# Designing an antibody Fv against an Alteromonadales orphan protein

Target, an orphan protein from Alteromonadales: MNIYKALVLILMLIPISSMGSEKQANTTDEQQDKYLEHRAAWEKMLKERYDKELKHKPPIPPWIKFPDYHPSEIFWRMGEGESYISDYVFTYFKYASKAEINAYKIKYPEPADWGGIYKRFEH

Starting binder, with VH and VL each numbered sequentially: VH: QVQLVQSGAEVKKPGSSVKVSCKASGGDFSSYFVSWVRQAPGQGLEYLGEVAPYRNTANYNKKFKGRVTITADKSTSTAYMELSSLRSEDTAVYYCARQPLELTRLNPEQLYWGQGTMVTVSS VL: DVVMTQSPLSLPVTLGQPASISCRSSQSLNPFSLYNEFNWFQQRPGQSPRRLIYKTSNRDSGVPDRFSGSGSGTDFTLKISRVEAEDVGVYYCMQEHPGHWTFGQGTKLEIK

Backbone model:
Amino acid sequence: MNIYKALVLILMLIPISSMGSEKQANTTDEQQDKYLEHRAAWEKMLKERYDKELKHKPPIPPWIKFPDYHPSEIFWRMGEGESYISDYVFTYFKYASKAEINAYKIKYPEPADWGGIYKRFEH
Amino acid sequence: QVQLVQSGAEVKKPGSSVKVSCKASGGDFSSYFVSWVRQAPGQGLEYLGEVAPYRNTANYNKKFKGRVTITADKSTSTAYMELSSLRSEDTAVYYCARQPLELTRLNPEQLYWGQGTMVTVSS
Amino acid sequence: DVVMTQSPLSLPVTLGQPASISCRSSQSLNPFSLYNEFNWFQQRPGQSPRRLIYKTSNRDSGVPDRFSGSGSGTDFTLKISRVEAEDVGVYYCMQEHPGHWTFGQGTKLEIK
Repeated sequence: MNIYKALVLILMLIPISSMGSEKQANTTDEQQDKYLEHRAAWEKMLKERYDKELKHKPPIPPWIKFPDYHPSEIFWRMGEGESYISDYVFTYFKYASKAEINAYKIKYPEPADWGGIYKRFEH
Repeated sequence: QVQLVQSGAEVKKPGSSVKVSCKASGGDFSSYFVSWVRQAPGQGLEYLGEVAPYRNTANYNKKFKGRVTITADKSTSTAYMELSSLRSEDTAVYYCARQPLELTRLNPEQLYWGQGTMVTVSS
Repeated sequence: DVVMTQSPLSLPVTLGQPASISCRSSQSLNPFSLYNEFNWFQQRPGQSPRRLIYKTSNRDSGVPDRFSGSGSGTDFTLKISRVEAEDVGVYYCMQEHPGHWTFGQGTKLEIK
């Protein structure tokens, strides 16, 4: 309750005529604190997933994991499909070495319907 | 070249419905989402929802739940937005936009917009 | 719900001078999401919106290099190094989320 609490108290001393500014400033500080906390925890969780699981068991490609879903379907934009790509596939490509990624591409060639997908995963 | 051509302006009474069309030419209609955005006079942009033409599946902004229906017809390369139970605050210019599927595209593509359709709700 | 807050809302600028527009999101970008991106749009008077910047800092095709975007987390900035007469209009930030677009309230750029 340290430095953050002191900043909030200072902003509360601003006159009522600037309440919108006070409110926005307090909201901004709270959002930044929540962002830093959530980002740190989230990045740690993804790194642990790679270290403990994905390094040893690379993720199954989306076209094998969910073979019934064409890449143009809404399935991949939200829900289970989006989560799988984010939490497993992108996580692997974020932390894997160039050699691991090259071996992965050889093991799992792009299907015709998924052309260009590996450039998407690496960026 | 991709073009999106929308249906003409409409004047509607409160409580009625409006259906705006958005005909796409150029490109592969099933490889893109069609999004709908509106803009009340002198106001900002507001998202309504989107449709994936591949299986004609849609997502909606919860603000419009139960009032908006967004569909696509692959045979005519046309997307539709229907808004029911119209109110005076639904008076706006309605835009369609064709956004690329990031999962299936190597490079970013331009986001194309229709010319807009003015819908006026008045008694 | 995500809220996008732009500053300033009105931006009078002298021709040839720089301009800067800030946007703050109530929810940070997820760098591992396919559809969690930050964009800037321009709407000239009487025209449809036009995307200027995608994925925080990439200029869309045909956008002059005097436009640049930057930022991370919840804080993003659009800069125009030298404002020209054709830059008059309203500028919107937008955050794409899975299944949703959220726009800022807009910044009206005018020549003094």

Every structure and binding outcome here comes from prediction, and none has been measured.

## Design 1

Q: Is the VH R55Y/L106Y variant predicted to bind the target worse?

A: Yes, worse. In the starting binder, VH R55 forms a salt bridge with target E73, and VH L106 rests against target K119. The variant cannot be placed reliably on the target. Losing the charge pair is a plausible cause, but either tyrosine could be responsible.

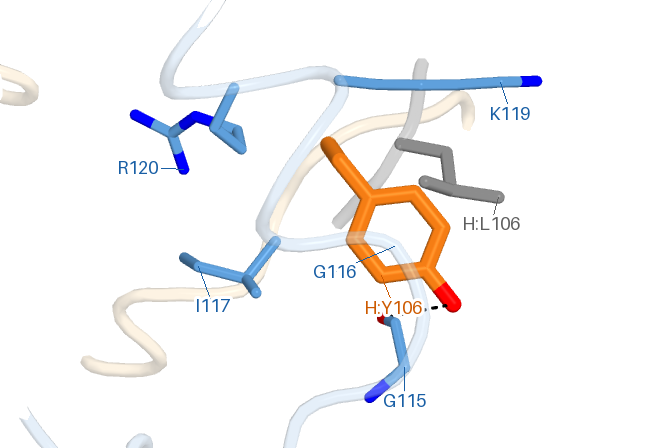
VH L106Y near target K119 and R120, with the old side chain gray, the new one orange and target residues blue. Only one of the repeated predictions is pictured each time, with dashes for its possible hydrogen bonds; some don't hold up in repeat predictions, and the text doesn't count them.

## Design 2

Q: Does VH T104I with VL F32Y help or harm predicted binding?

A: Neither, really. Isoleucine at VH 104 touches target P71, as threonine does. VL Y32 gains a hydrogen bond to target E43 but gives up target K94 and a backbone hydrogen bond to target S86. These changes may cancel, and the starting binder stays.

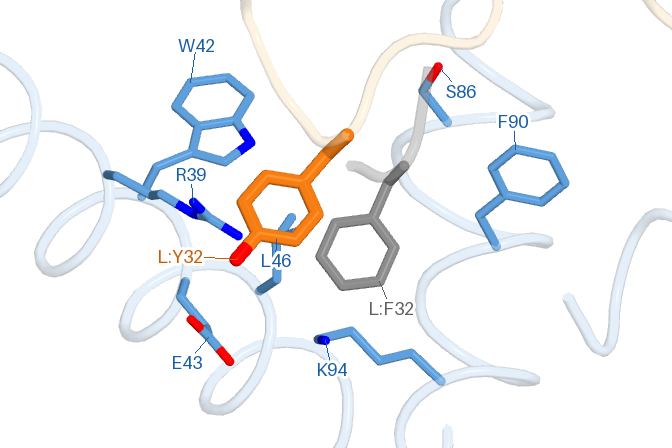
VL F32Y among target R39, W42, E43 and L46.

## Design 3

Q: What does VL S28T/F32M do to the modelled interaction?

A: Nothing notable; the interaction holds. VL T28 keeps the contact with target Y35. VL M32 leaves target W42 but lies against L46, S86, F90 and K94, suggesting that a flexible hydrophobic chain can stand in for the ring. Neither edit is kept.

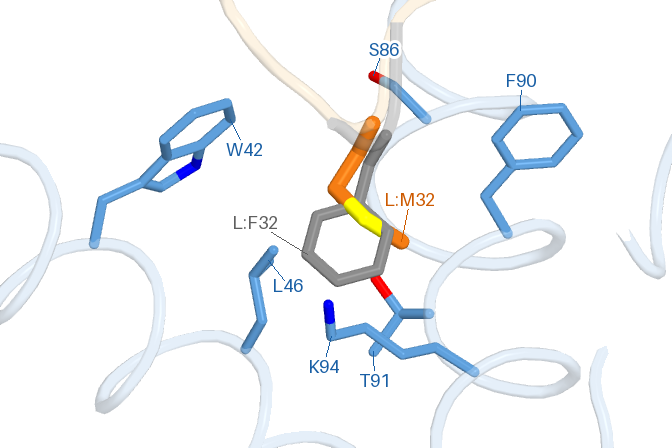
VL F32M beside target W42, L46, F90 and K94.

## Design 4

Q: Does VH R105D with VL F32Y/P98D gain or lose affinity?

A: Neither; predicted affinity is about unchanged. The binder shifts, VH D105 makes a backbone hydrogen bond to target R120, and VL Y32 hydrogen-bonds to target R39 and E43. However, VL 98 trades packing against target M78 and E82 for a negative charge near that same glutamate. Repulsion may offset the new bonds, and the edits are set aside.

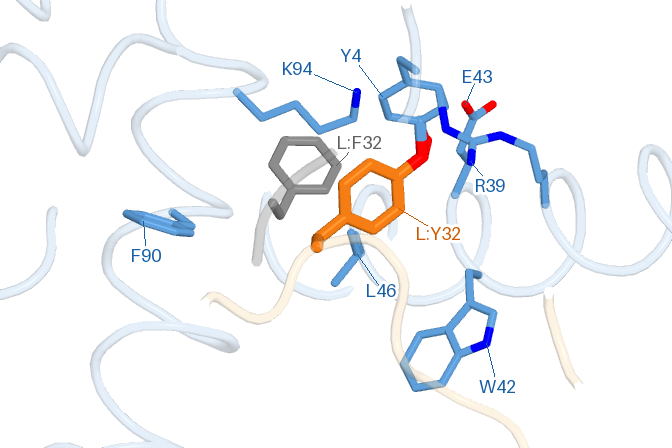
VL F32Y with target R39, E43, L46 and K94.

## Design 5

Q: Will VH Y54S with VL E96D let the binder engage the target more strongly?

A: No, less strongly, by prediction. VH Y54 originally covers target H70, S72 and E73, while VL E96 pairs with target R77. Both replacements are shorter and may fall short of these partners, though the variant yields no dependable structure to check. The starting binder remains the best design so far.

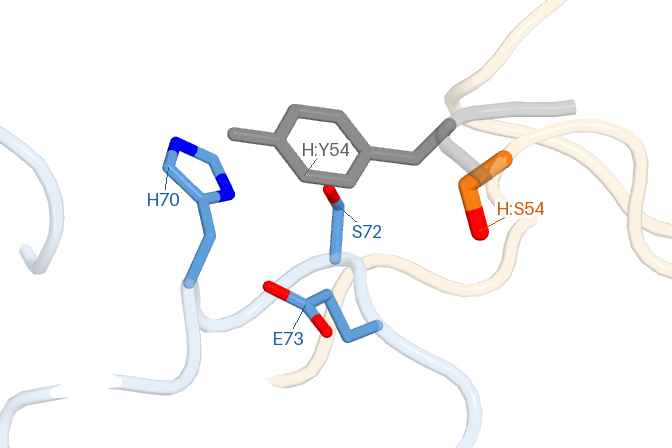
VH Y54S beside target H70, S72 and E73.

## Design 6

Q: Is VH T104A/L106I with VL G99A expected to bind worse?

A: No, about equally. VH 104 moves from target P71 to S72, VH 106 loses its hold on target K119, and VL 99 still only grazes target R77 and M78. The lost contacts seem to matter little, and nothing is carried forward.

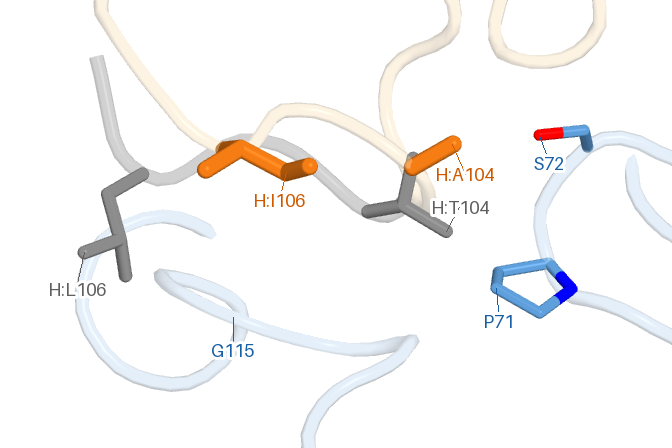
VH T104A/L106I near target P71, S72 and G115, with the old binder laid onto the new pose.

## Design 7

Q: Plainly, does VH R105S with VL F32L help or harm?

A: Neither, as far as computed binding goes. VH 105 only brushes target R120 before and after. VL L32 retains target W42 and L46 while dropping K94 and S86, so an aromatic ring appears dispensable here. The starting binder stays.

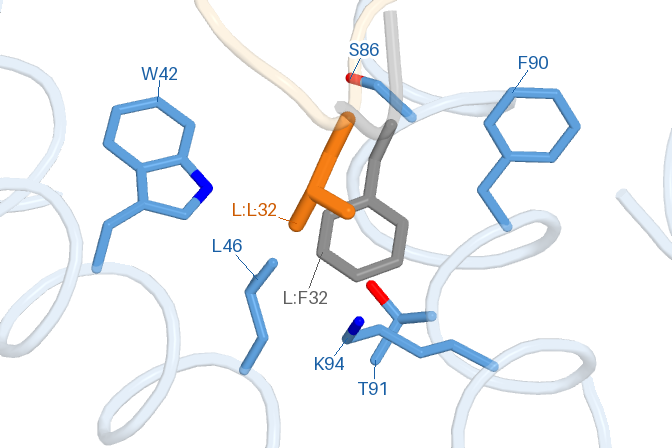
VL F32L near target W42, L46, S86 and K94.

## Design 8

Q: What does VH Y54R with VL Y35F do to the interaction?

A: It tightens the predicted interaction, giving a new best design so far. VH R54 hydrogen-bonds to target H70 and S72, where tyrosine only packs. Without its hydroxyl, the VL 35 ring moves from target R77 to E82, I85 and F90, a largely hydrophobic patch that should suit phenylalanine. Either edit could account for the gain, which comes despite a lost salt bridge between VH E50 and target R77.

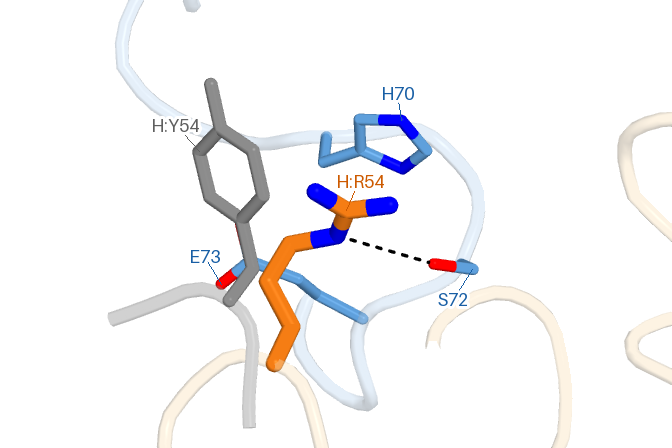
VH Y54R with target H70, S72 and E73.

## Design 9

Q: Does the VL P98K variant gain or lose affinity?

A: It gains predicted affinity, and this single edit is kept. Proline touches target M78, whereas lysine forms a salt bridge with target E82. The binder also shifts, letting VH E50 and VH E102 pair with target R77. The benefit may come from matching charges, from the repositioning, or from both.

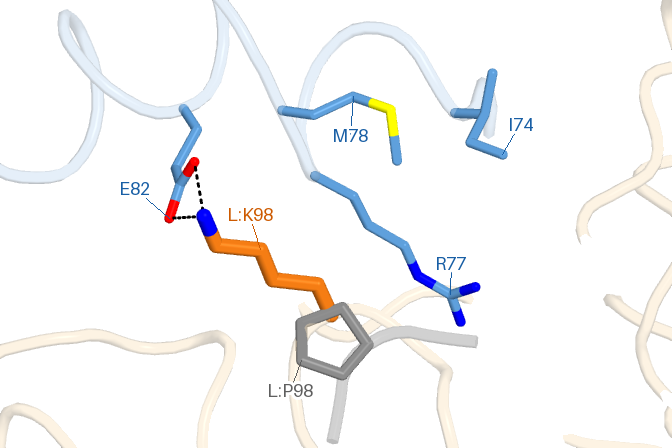
VL P98K near target R77, M78 and E82.

## Design 10

Q: Will VH L101N/R105D with VL L34F make the binder engage more strongly?

A: Yes, more strongly in the prediction, and all three edits carry forward. VL L34 leans on target F90, while the larger F34 also reaches I85, R120 and F121 and makes a backbone hydrogen bond to S86. VH N101 exchanges packing against target S72 and W76 for a hydrogen bond to the P71 backbone. VH R105D removes a positive charge near target R77. Each change is chemically reasonable, but they arrive together with a shifted pose, so the credit cannot be divided.

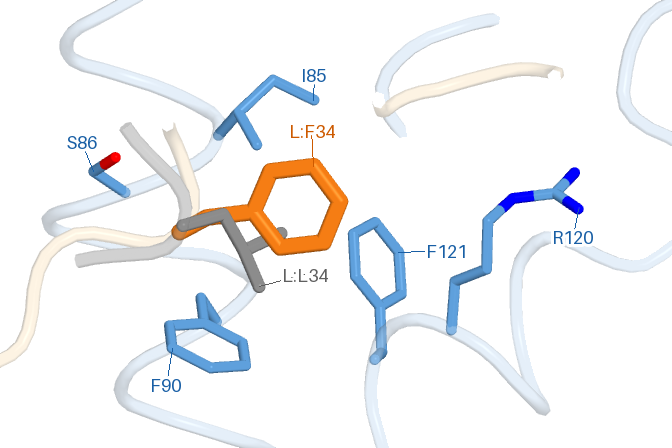
VL L34F among target I85, S86, F90, R120 and F121.

## Design 11

Q: Is VH A52F with VL S28W predicted to bind worse?

A: Yes, worse, so both edits are dropped. The small VH A52 sits against target I74, while phenylalanine meets S72 and E73 instead. VL W28 replaces a hydrogen bond to target H38 with packing along K34, Y35 and H38. The binder moves, and VH R55 loses its bond to the target D68 backbone. Added bulk at either site may disturb the fit.

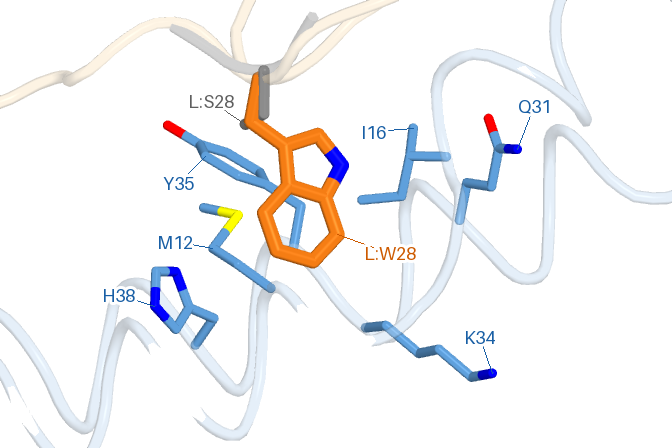
VL S28W near target K34, Y35 and H38, with the old binder laid onto the new pose.

## Design 12

Q: Does VL F32Y/F34L/K98D help or harm binding?

A: It harms predicted binding greatly, and design 10 stays. VL L34 keeps only target F90 out of phenylalanine's broad set of partners. VL Y32 again bonds to target E43. VL K98 is only loosely in contact by now, and its replacement touches target M78 and bonds to the G79 backbone as the pose shifts. Since VL Y32 and D98 are tolerated in design 4, suspicion falls on VL F34L, though removing the lysine may also cost.

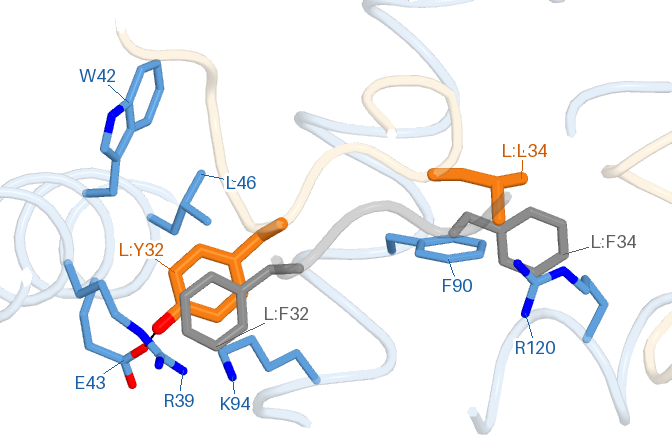
VL F32Y/F34L with target W42, E43, F90 and R120.

## Design 13

Q: What does VH V34I/R55K with VL F34L do to the interaction?

A: It loosens the modelled interaction, and the edits are discarded. VH 34 has no stable target contact in either form, and VH K55 preserves arginine's bonds to target D68 and E73. VL L34, however, merely skims target I85, S86 and R120. Losing the ring is the likeliest cause, although it is not tested alone.

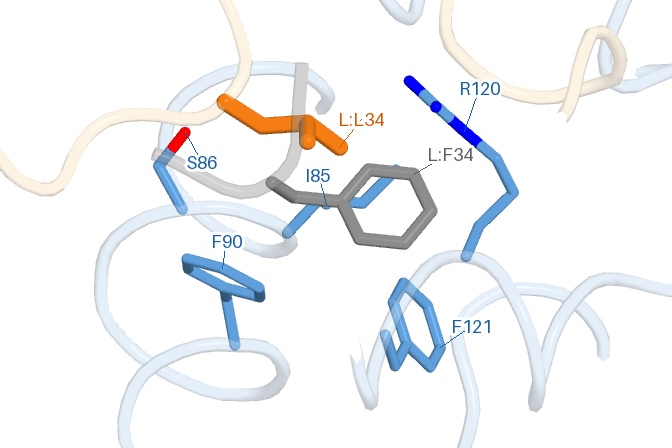
VL F34L beside target I85, F90, R120 and F121.

## Design 14

Q: Does the VH L103W variant gain or lose affinity?

A: It loses a great deal of predicted affinity and is not kept. VH L103 nestles among target P71, W76, I85 and W114, with a backbone hydrogen bond to R120. Tryptophan keeps those packing partners and adds target I117, but its hydrogen bond goes to the P71 backbone. The binder shifts, breaking the bonds from VL S33 to target S86 and from VL G99 to target R77. The ring is probably too large to fit without displacing the rest of the interface.

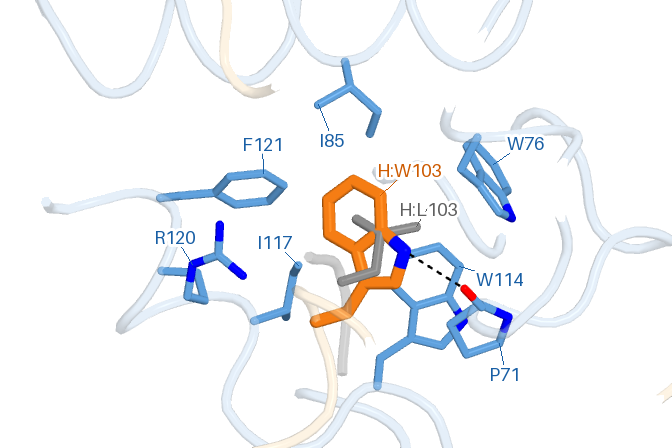
VH L103W among target P71, W76, I85, W114 and I117.

## What the predictions favor

Design 10 is the best overall and is predicted to bind far better than the start. It carries VH Y54R/L101N/R105D and VL L34F/Y35F/P98K: VH: QVQLVQSGAEVKKPGSSVKVSCKASGGDFSSYFVSWVRQAPGQGLEYLGEVAPRRNTANYNKKFKGRVTITADKSTSTAYMELSSLRSEDTAVYYCARQPNELTDLNPEQLYWGQGTMVTVSS VL: DVVMTQSPLSLPVTLGQPASISCRSSQSLNPFSFFNEFNWFQQRPGQSPRRLIYKTSNRDSGVPDRFSGSGSGTDFTLKISRVEAEDVGVYYCMQEHKGHWTFGQGTKLEIK

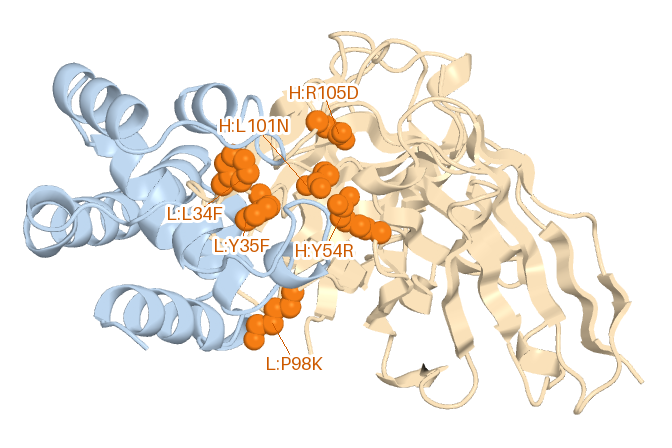
The final complex, with the target pale blue, the binder pale orange and side chains that differ from the start as orange spheres.

The predictions favor hydrophobic side chains of matched size around target I85: leucine at VH 103 and phenylalanine at VL 34, with VL F35 alongside. Polar contacts surround this core. VH R54 bonds to target H70, VH N101 to the target P71 backbone, a positive residue at VH 55 to target E73, and the acidic VH E50 and VL E96 to target R77. Lysine is favored over proline at VL 98, though its salt bridge does not persist in the final model. Only VL P98K and VH L103W are tested singly, so the other preferences are inferred.

VL 32 accepts several sizeable hydrophobic or aromatic residues, and VH 104 also looks tolerant. The predictions argue against tryptophan at VH 103 and, less directly, against leucine at VL 34, losing the charge at VH 55, shortening VH 54 and VL 96 together, or enlarging VH 52 and VL 28 together.